# Editing an antibody against a staphylococcal glyoxalase-family protein

Our target was a Staphylococcaceae protein of the glyoxalase/bleomycin resistance/extradiol dioxygenase family, possibly just one domain of it. The site centred on a stretch of helices and loops, acidic in places but also offering hydrophobic side chains, with two further loops contributing. Every structure and outcome you will meet is a model's prediction, not a laboratory measurement.

Target sequence: MFNVIPYFNYQNTLQALEFYETKLGATNVQKVMGDSEMFKDMPEEYKMPEEVAKNFVMNASFTLLDKTFMASDTWGNRDINNEGAQVCFIFDGNDEEAVNRVKDLFQKAELAGCKIPMPLGPTEWTNLYGSFTDPFGVSWMASAE

Starting antibody Fv: VH: QVQLVQSGAEVKKPGSSVKVSCKASGYTFKRYVIHWVRQAPGQGLEWIGYILLGFEMIEYNQKFKDKATITADESTNTAYMELSSLRSEDTAVYYCARLKEKEDYWGQGTLVTVSS VL: DIQMTQSPSTLSASVGDRVTITCSASSSLDDVHWYQQKPGKAPKLLIYTTDELESGVPARFSGSGSGTEFTLTISSLQPDDFATYYCHQDKYIPYTFGQGTKVEVK

Backbone model:
């Protein structure tokens, strides 16, 4: 059996995790930092300086709408381009709890200043659909079925 | 013994550029972070960015990403910061620093004055 | 960006006074660092990781705090302590400094 987990890279994963947790209601935030004891036996030439390692996210996970996501910092100073991939939450449009949770997420995203390319509402193919883009360039969609 | 020696003061016209150097000695240059910090006259300290050469990491304060370019040359143990499209508000003392928890080392500072 | 707000901005004090400077962060931090700067000189690290004295720093300096509130204390001000003090955070990029607290002779 296989599972699929969306995995994101950020230039500053600590900042992204703080945003998701405090602004979007993400939970179960777990982090493995660059100064973790699991790396103690790494050759010195591969160890980052403590001032960088203490804030470098080697691996992290968080939960949003009951789904697990993973993240880590990138190496080097690179632009992150997320234009070609998006997260889409599929939910039962007749499930009042699911509908309310999606509405709540979109309200939080709007209050947090995310871009809203498609306000949550009915379309020609579903009774509830929307998308928003967070400050880190990740696009989040929801679509009822 | 660790030393950071910066290039001398510069007087520049608006619209020009300047490249400040920071020559390091007394340690393994590529293994440590070099920070750039500025201080405008009568003002506080402002972090510009850093370079960690051995890991090919460069980080910028977004405020300075289009203003400053941070580089380094391992063969001369020298870090550089170039400021482009200079304006009067870029007038400041620019420091390079190695900021390690128990050992910080600062260059002497480089005054860049931008005036017409 | 994390705002680091120091209080007070300027403080008049006499030798022998107990001096307290506070630093308030706009988000929770693990630690702050404290720097001293005298006119025409580069900053000098006093306290790292909230409460650890840098080598050669007199014991009259101490630091404390957690979360969003941090304090630098000088237990008995000496003539060498008239300077400007900055708190600094290095958890979130961009790294930021407080606006500074100038401690000057009364």
């Amino acid at each position: 059996m296989f599972n699929v987990i969306p995995y994101f890279n950020y230039q500053n994963t600590l900042q992204a995790l703080e945003f998701y947790e405090t602004k979007l209601g993400a939970t179960n935030v777990q982090k493995v930092m660059g100064d973790s004891e699991m790396f103690k036996d790494m050759p010195e030439e591969y160890k980052m300086p403590e001032e960088v390692a203490k804030n470098f996210v080697m691996n992290a996970s968080f939960t949003l709408l009951d789904k697990t996501f993973m993240a880590s910092d990138t190496w080097g100073n690179r632009d992150i381009n997320n234009e070609g991939a998006q997260v889409c939450f599929i939910f039962d449009g007749n499930d009042e709890e699911a509908v309310n949770r999606v509405k709540d997420l979109f309200q939080k995203a709007e209050l947090a200043g995310c871009k809203i390319p498609m306000p949550l509402g009915p379309t020609e193919w579903t009774n509830l659909y929307g998308s928003f883009t967070d400050p880190f360039g990740v696009s989040w969609m929801a679509s009822a079925e | 013994q660790v030393q950071l020696v910066q290039s001398g003061a510069e007087v520049k016209k608006p619209g020009s550029s300047v490249k400040v150097s920071c020559k390091a000695s007394g340690y393994t240059f590529k293994r440590y972070v070099i920070h750039w910090v500025r201080q405008a006259p009568g003002q506080g300290l402002e972090w510009i960015g850093y370079i960690l050469l051995g890991f090919e990491m460069i980080e910028y304060n977004q405020k300075f990403k289009d203003k400053a370019t941070i580089t380094a040359d391992e063969s001369t143990n020298t870090a550089y910061m170039e400021l482009s499209s200079l304006r009067s508000e870029d007038t400041a003392v620019y420091y390079c620093a190695r900021l390690k928890e128990k050992e910080d080392y600062w260059g002497q500072g480089t005054l860049v004055t931008v005036s017409s | 960006d994390i705002q680091m707000t120091q209080s007070p901005s300027t403080l008049s004090a006499s030798v022998g006074d107990r001096v307290t400077i506070t630093c308030s962060a706009s988000s929770s931090l693990d630690d702050v660092h404290w720097y001293q700067q005298k006119p025409g000189k580069a900053p000098k690290l006093l306290i790292y990781t909230t409460d650890e004295l840098e080598s050669g720093v007199p014991a009259r300096f101490s630091g404390s705090g957690s979360g969003t509130e941090f304090t630098l204390t000088i237990s008995s001000l000496q003539p060498d302590d008239f300077a400007t003090y900055y708190c600094h955070q290095d958890k979130y990029i961009p790294y930021t400094f407080g606006q500074g607290t100038k401690v000057e002779v009364k």

Numbering is sequential along each chain. Antibody residues carry VH or VL, and bare numbers belong to the target.

At the outset, CDR-H2 lay against the stretch from Y46 to F56 and reached W75. CDR-H1 met E45 and E51, while CDR-L3 met L14, K54 and N55. Each design was built on, and compared with, the best so far, which I'll call the baseline.

## VH L52Y

Consider VH L52Y, which sharply worsened predicted binding. The leucine, in CDR-H2, had rested on P49. With tyrosine, the model found no convincing placement for the antibody. Perhaps a larger ring with a polar tip did not fit beside the proline. We kept leucine.

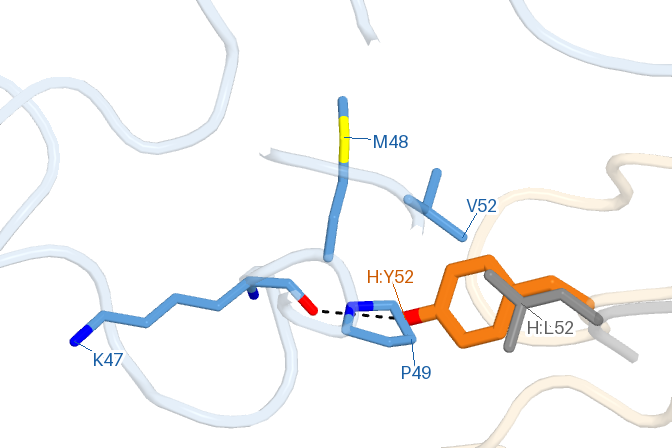
VH L52Y near K47, M48, P49 and V52, with the old side chain gray, the new one orange and target residues blue. Here and below, any dashes link polar atoms that lie close in one sampled model; the text follows the consensus of the predictions, so the two can differ.

## VH K102G

VH K102G was predicted to improve binding. Neither lysine nor glycine at this CDR-H3 position made a lasting contact with the target, so the contacts don't explain the gain. Glycine allows backbone angles that other residues resist, and may have eased the loop. This became the baseline.

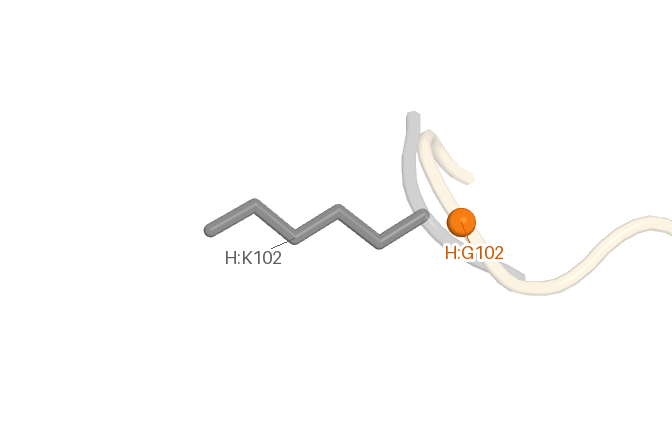
VH K102G, with no target residue close enough to draw.

## VH R31K, E56D and I58L

The way I see it, VH R31K, E56D and I58L together were a non-event for predicted binding. In CDR-H1, the baseline's arginine hydrogen-bonded to the E44 backbone, whereas lysine only grazed P49. In CDR-H2, the backbone hydrogen bond from VH position 56 moved from N77 to G76, and VH L58 leaned on N77 as isoleucine had. These conservative swaps may have been harmless or may have cancelled out. None was retained.

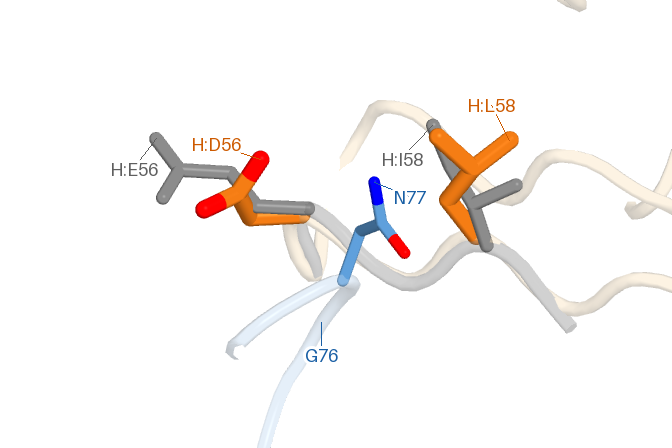
VH E56D and I58L beside G76 and N77.

## VH E56D with VL K91Y and I93K

Against the baseline, VH E56D with VL K91Y and I93K greatly raised predicted affinity. The shorter acid kept its backbone bond to N77. In CDR-L3, VL K91 had only brushed L14 and N55, but tyrosine settled against L14, K54 and N55 and made a backbone hydrogen bond to N55. VL I93 had a backbone bond to N12, while its replacement merely skimmed N12 and N55. Nearby, VL Y95 gained a hydrogen bond to N55 and VL D90 lost one.

An aromatic ring can cover both a leucine and the hydrocarbon stem of a lysine, which makes the tyrosine a tempting explanation. But the three edits arrived together, so they shared the credit, and all entered the baseline.

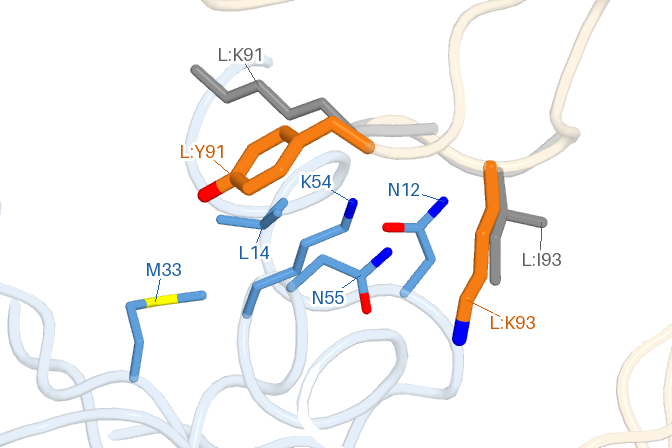
VL K91Y and I93K near N12, L14, M33, K54 and N55.

## VH F55E

For the VH F55E variant, predicted affinity fell steeply. This CDR-H2 phenylalanine had spanned Y46, K47, M48 and P49, and without it no reliable complex emerged. Glutamate presumably could not replace the broad nonpolar face, and its charge would be costly to bury. Phenylalanine stayed.

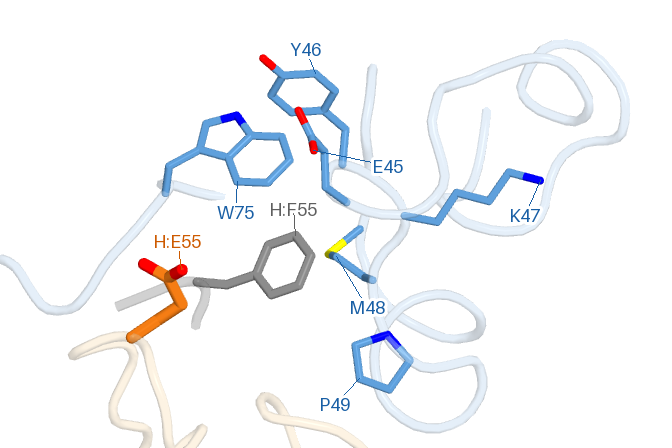
VH F55E laid onto the earlier design's pose, near Y46, K47, M48, P49 and W75.

## VH Y50D

VH Y50D yielded a far looser binder in the prediction. The CDR-H2 tyrosine had only just reached V52, yet aspartate left the model unsure how the partners met. That faint contact hardly explains the loss. The ring may have supported neighbouring loops, or an acid may have been unwelcome near this acidic helix. We left the edit behind.

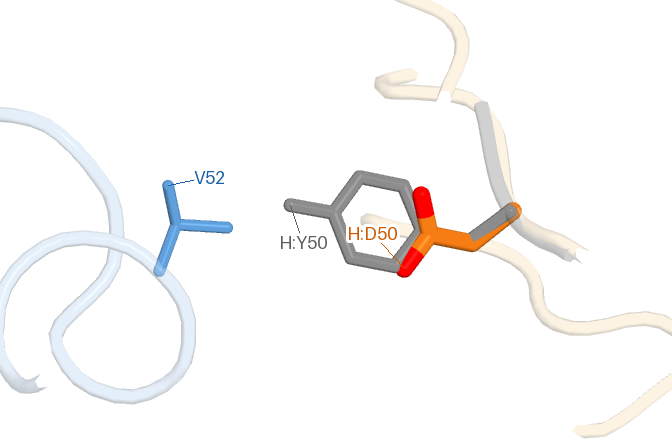
VH Y50D laid onto the earlier design's pose, beside V52.

## VH I58L

Now consider VH I58L on its own, which left predicted binding about where it was. Both side chains lay against N77, suggesting that this contact cared little where the chain branched. The baseline kept isoleucine.

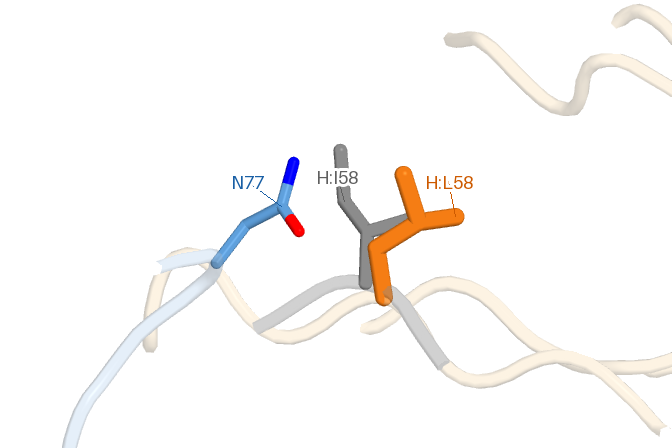
VH I58L beside N77.

## VH D56S with VL D90K and Y91N

VH D56S with VL D90K and Y91N was predicted to impair binding severely. Previously, VH D56 had its backbone bond to N77, VL D90 formed a salt bridge with K54, and VL Y91 covered L14, K54 and N55. Afterwards, there was no trustworthy arrangement to inspect. Facing K54 with another lysine and removing the ring were both plausible harms, but this design could not separate them. It was discarded.

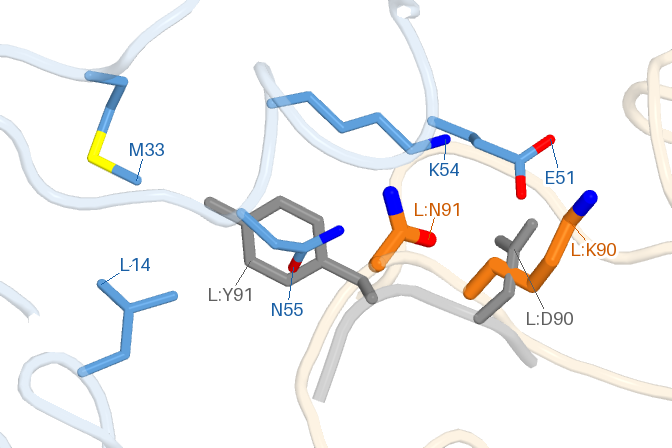
VL Y91N and D90K near L14, M33, E51, K54 and N55.

## VH K100E

As I read the prediction, VH K100E was neutral for binding. The CDR-H3 lysine had been in marginal contact with E51, and glutamate made no consistent contact. Meanwhile, the close approach of VH E101 to the like-charged E50 disappeared. Perhaps a weak attraction and a weak repulsion were lost together. The baseline stood.

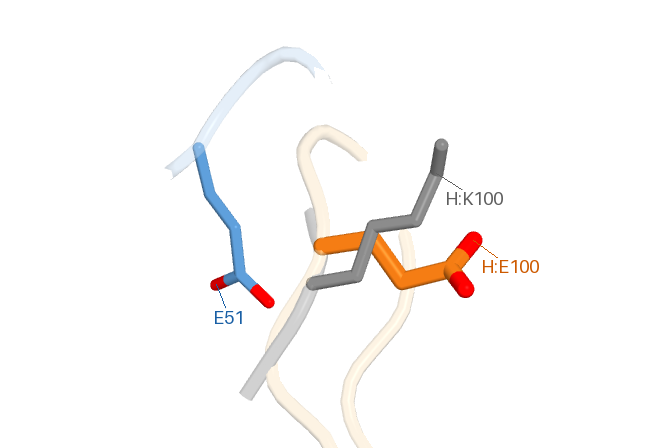
VH K100E near E51.

## VH L52F and F55M with VL D90H

Relative to the baseline, VH L52F and F55M with VL D90H lowered predicted affinity. VH F52 still rested on P49, now joined by VH V33. Methionine at VH position 55 met M48 and W75 but gave up Y46, K47 and P49. Histidine traded the K54 salt bridge for glancing contacts with E51, K54 and N55. Reduced coverage and the missing charge pair could each have contributed. We kept none of the three.

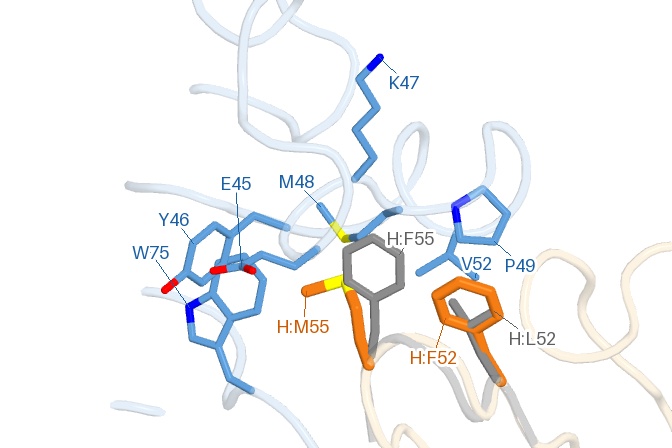
VH F55M and L52F near Y46, K47, M48, P49, V52 and W75.

## VH L52I

For VH L52I, predicted affinity dropped a long way. Isoleucine kept P49 and added V52, and VH V33 and Y50 also gained contacts. But VH F55 lost P49, and both VH D56 and I58 let go of N77.

Notice that new contacts did not mean a better design. Branching next to the backbone may have displaced CDR-H2. Taken with the tyrosine result, this suggested a position sensitive to shape as well as hydrophobicity. Leucine remained.

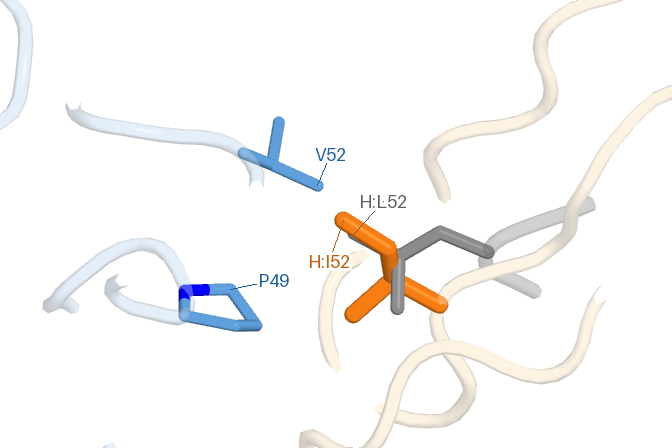
VH L52I beside P49 and V52.

## VH V33R with VL D90S and Y91W

VH V33R with VL D90S and Y91W produced a much weaker predicted binder. In the baseline, the CDR-H1 valine sat against E51, the aspartate paired with K54, and the tyrosine covered L14, K54 and N55. The variant had no dependable bound structure. Arginine might seem a natural partner for E51, but it and tryptophan both added bulk, while serine removed a charge. We could not assign the blame, and dropped all three.

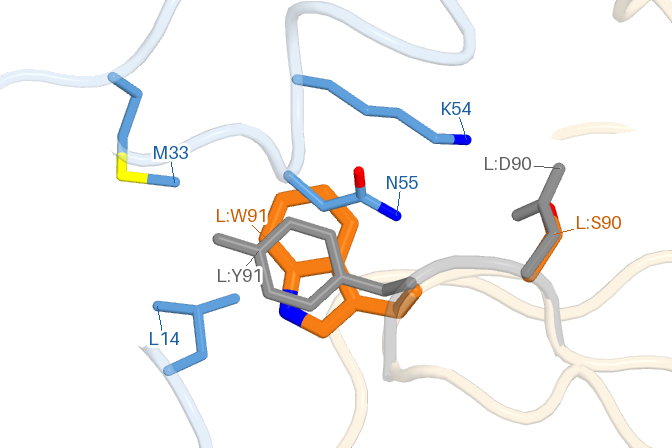
VL Y91W and D90S laid onto the earlier design's pose, near L14, M33, K54 and N55.

## VL Y91N

Take VL Y91N alone, which badly worsened predicted binding. Where tyrosine had covered three target residues and hydrogen-bonded to N55, asparagine only brushed N55. New contacts from VH R31 to E45 and VH Y50 to V52 did not compensate. This isolated the position, and suggested that a small amide could not supply the packing surface needed there. Tyrosine stayed.

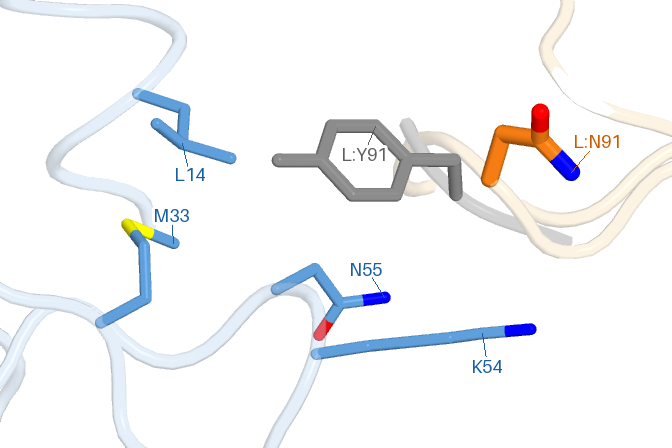
VL Y91N near L14, M33, K54 and N55.

## VH M57Y

VH M57Y was predicted to weaken binding. In CDR-H2, methionine had nestled against V52 and F56. Tyrosine kept both and reached W75 and G76, while VH Y50 gained V52 and VH I58 a backbone bond to N77. However, VH F55 shifted onto W75 and lost Y46, M48 and P49. The rigid ring seems to have gained its reach at that neighbour's expense. We retained methionine.

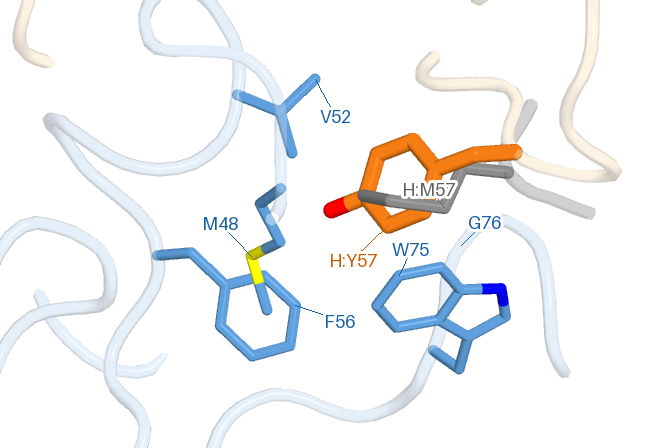
VH M57Y near M48, V52, F56, W75 and G76.

## VH F55L

To my eye, VH F55L was a large loss for predicted binding. Leucine held Y46 and M48 but missed K47 and P49. VH D56 lost its bond to N77 and VL Y91 its contact with K54. VL D90 regained a backbone bond to N55 and VH E101 moved clear of E50, but neither rescued the design. Hydrophobicity alone apparently could not substitute for the ring's breadth, and the baseline was unchanged.

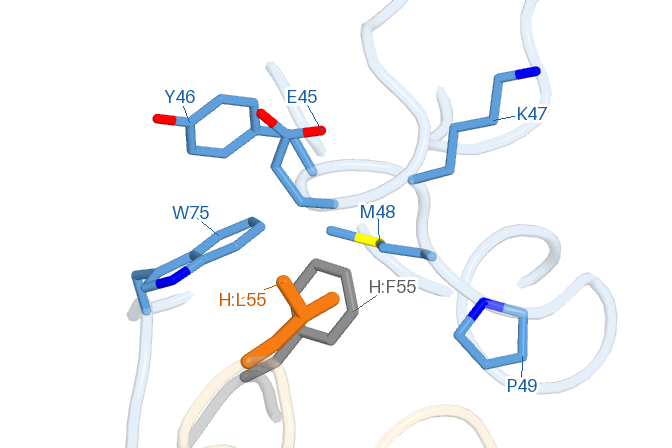
VH F55L near Y46, K47, M48, P49 and W75.

## The overall best design

The best design carried VH E56D and K102G with VL K91Y and I93K. Its interface was modelled confidently, and it was predicted to bind far better than the starting antibody.

Final sequence: VH: QVQLVQSGAEVKKPGSSVKVSCKASGYTFKRYVIHWVRQAPGQGLEWIGYILLGFDMIEYNQKFKDKATITADESTNTAYMELSSLRSEDTAVYYCARLKEGEDYWGQGTLVTVSS VL: DIQMTQSPSTLSASVGDRVTITCSASSSLDDVHWYQQKPGKAPKLLIYTTDELESGVPARFSGSGSGTEFTLTISSLQPDDFATYYCHQDYYKPYTFGQGTKVEVK

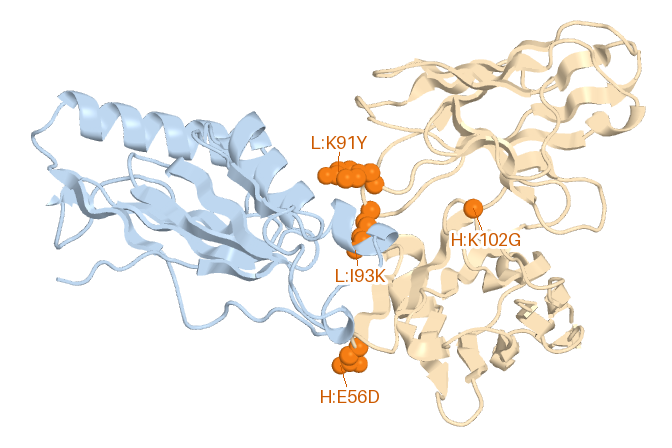
The whole final complex, with the target pale blue, the binder pale orange and side chains that differ from the start as orange spheres.

## What this target wants

So what should you take home? The predictions favored two aromatic anchors: phenylalanine at VH 55 across Y46 to P49, and tyrosine at VL 91 against L14, K54 and N55. Around them, they favored leucine at VH 52 on P49, flexible methionine at VH 57 on V52 and F56, tyrosine at VH 50, and glycine at VH 102.

Polar contacts completed the modelled interface: VH H35 to E51, the VH D56 backbone to N77, VL Y95 to N55, and VL D90 to K54. That salt bridge looked worth keeping, although it was never edited alone. VH positions 58 and 100 tolerated the swaps tried.

The predictions argued against shrinking either anchor, putting acids at VH 50 or 55, and gaining local contacts at the cost of the phenylalanine's hold on the target.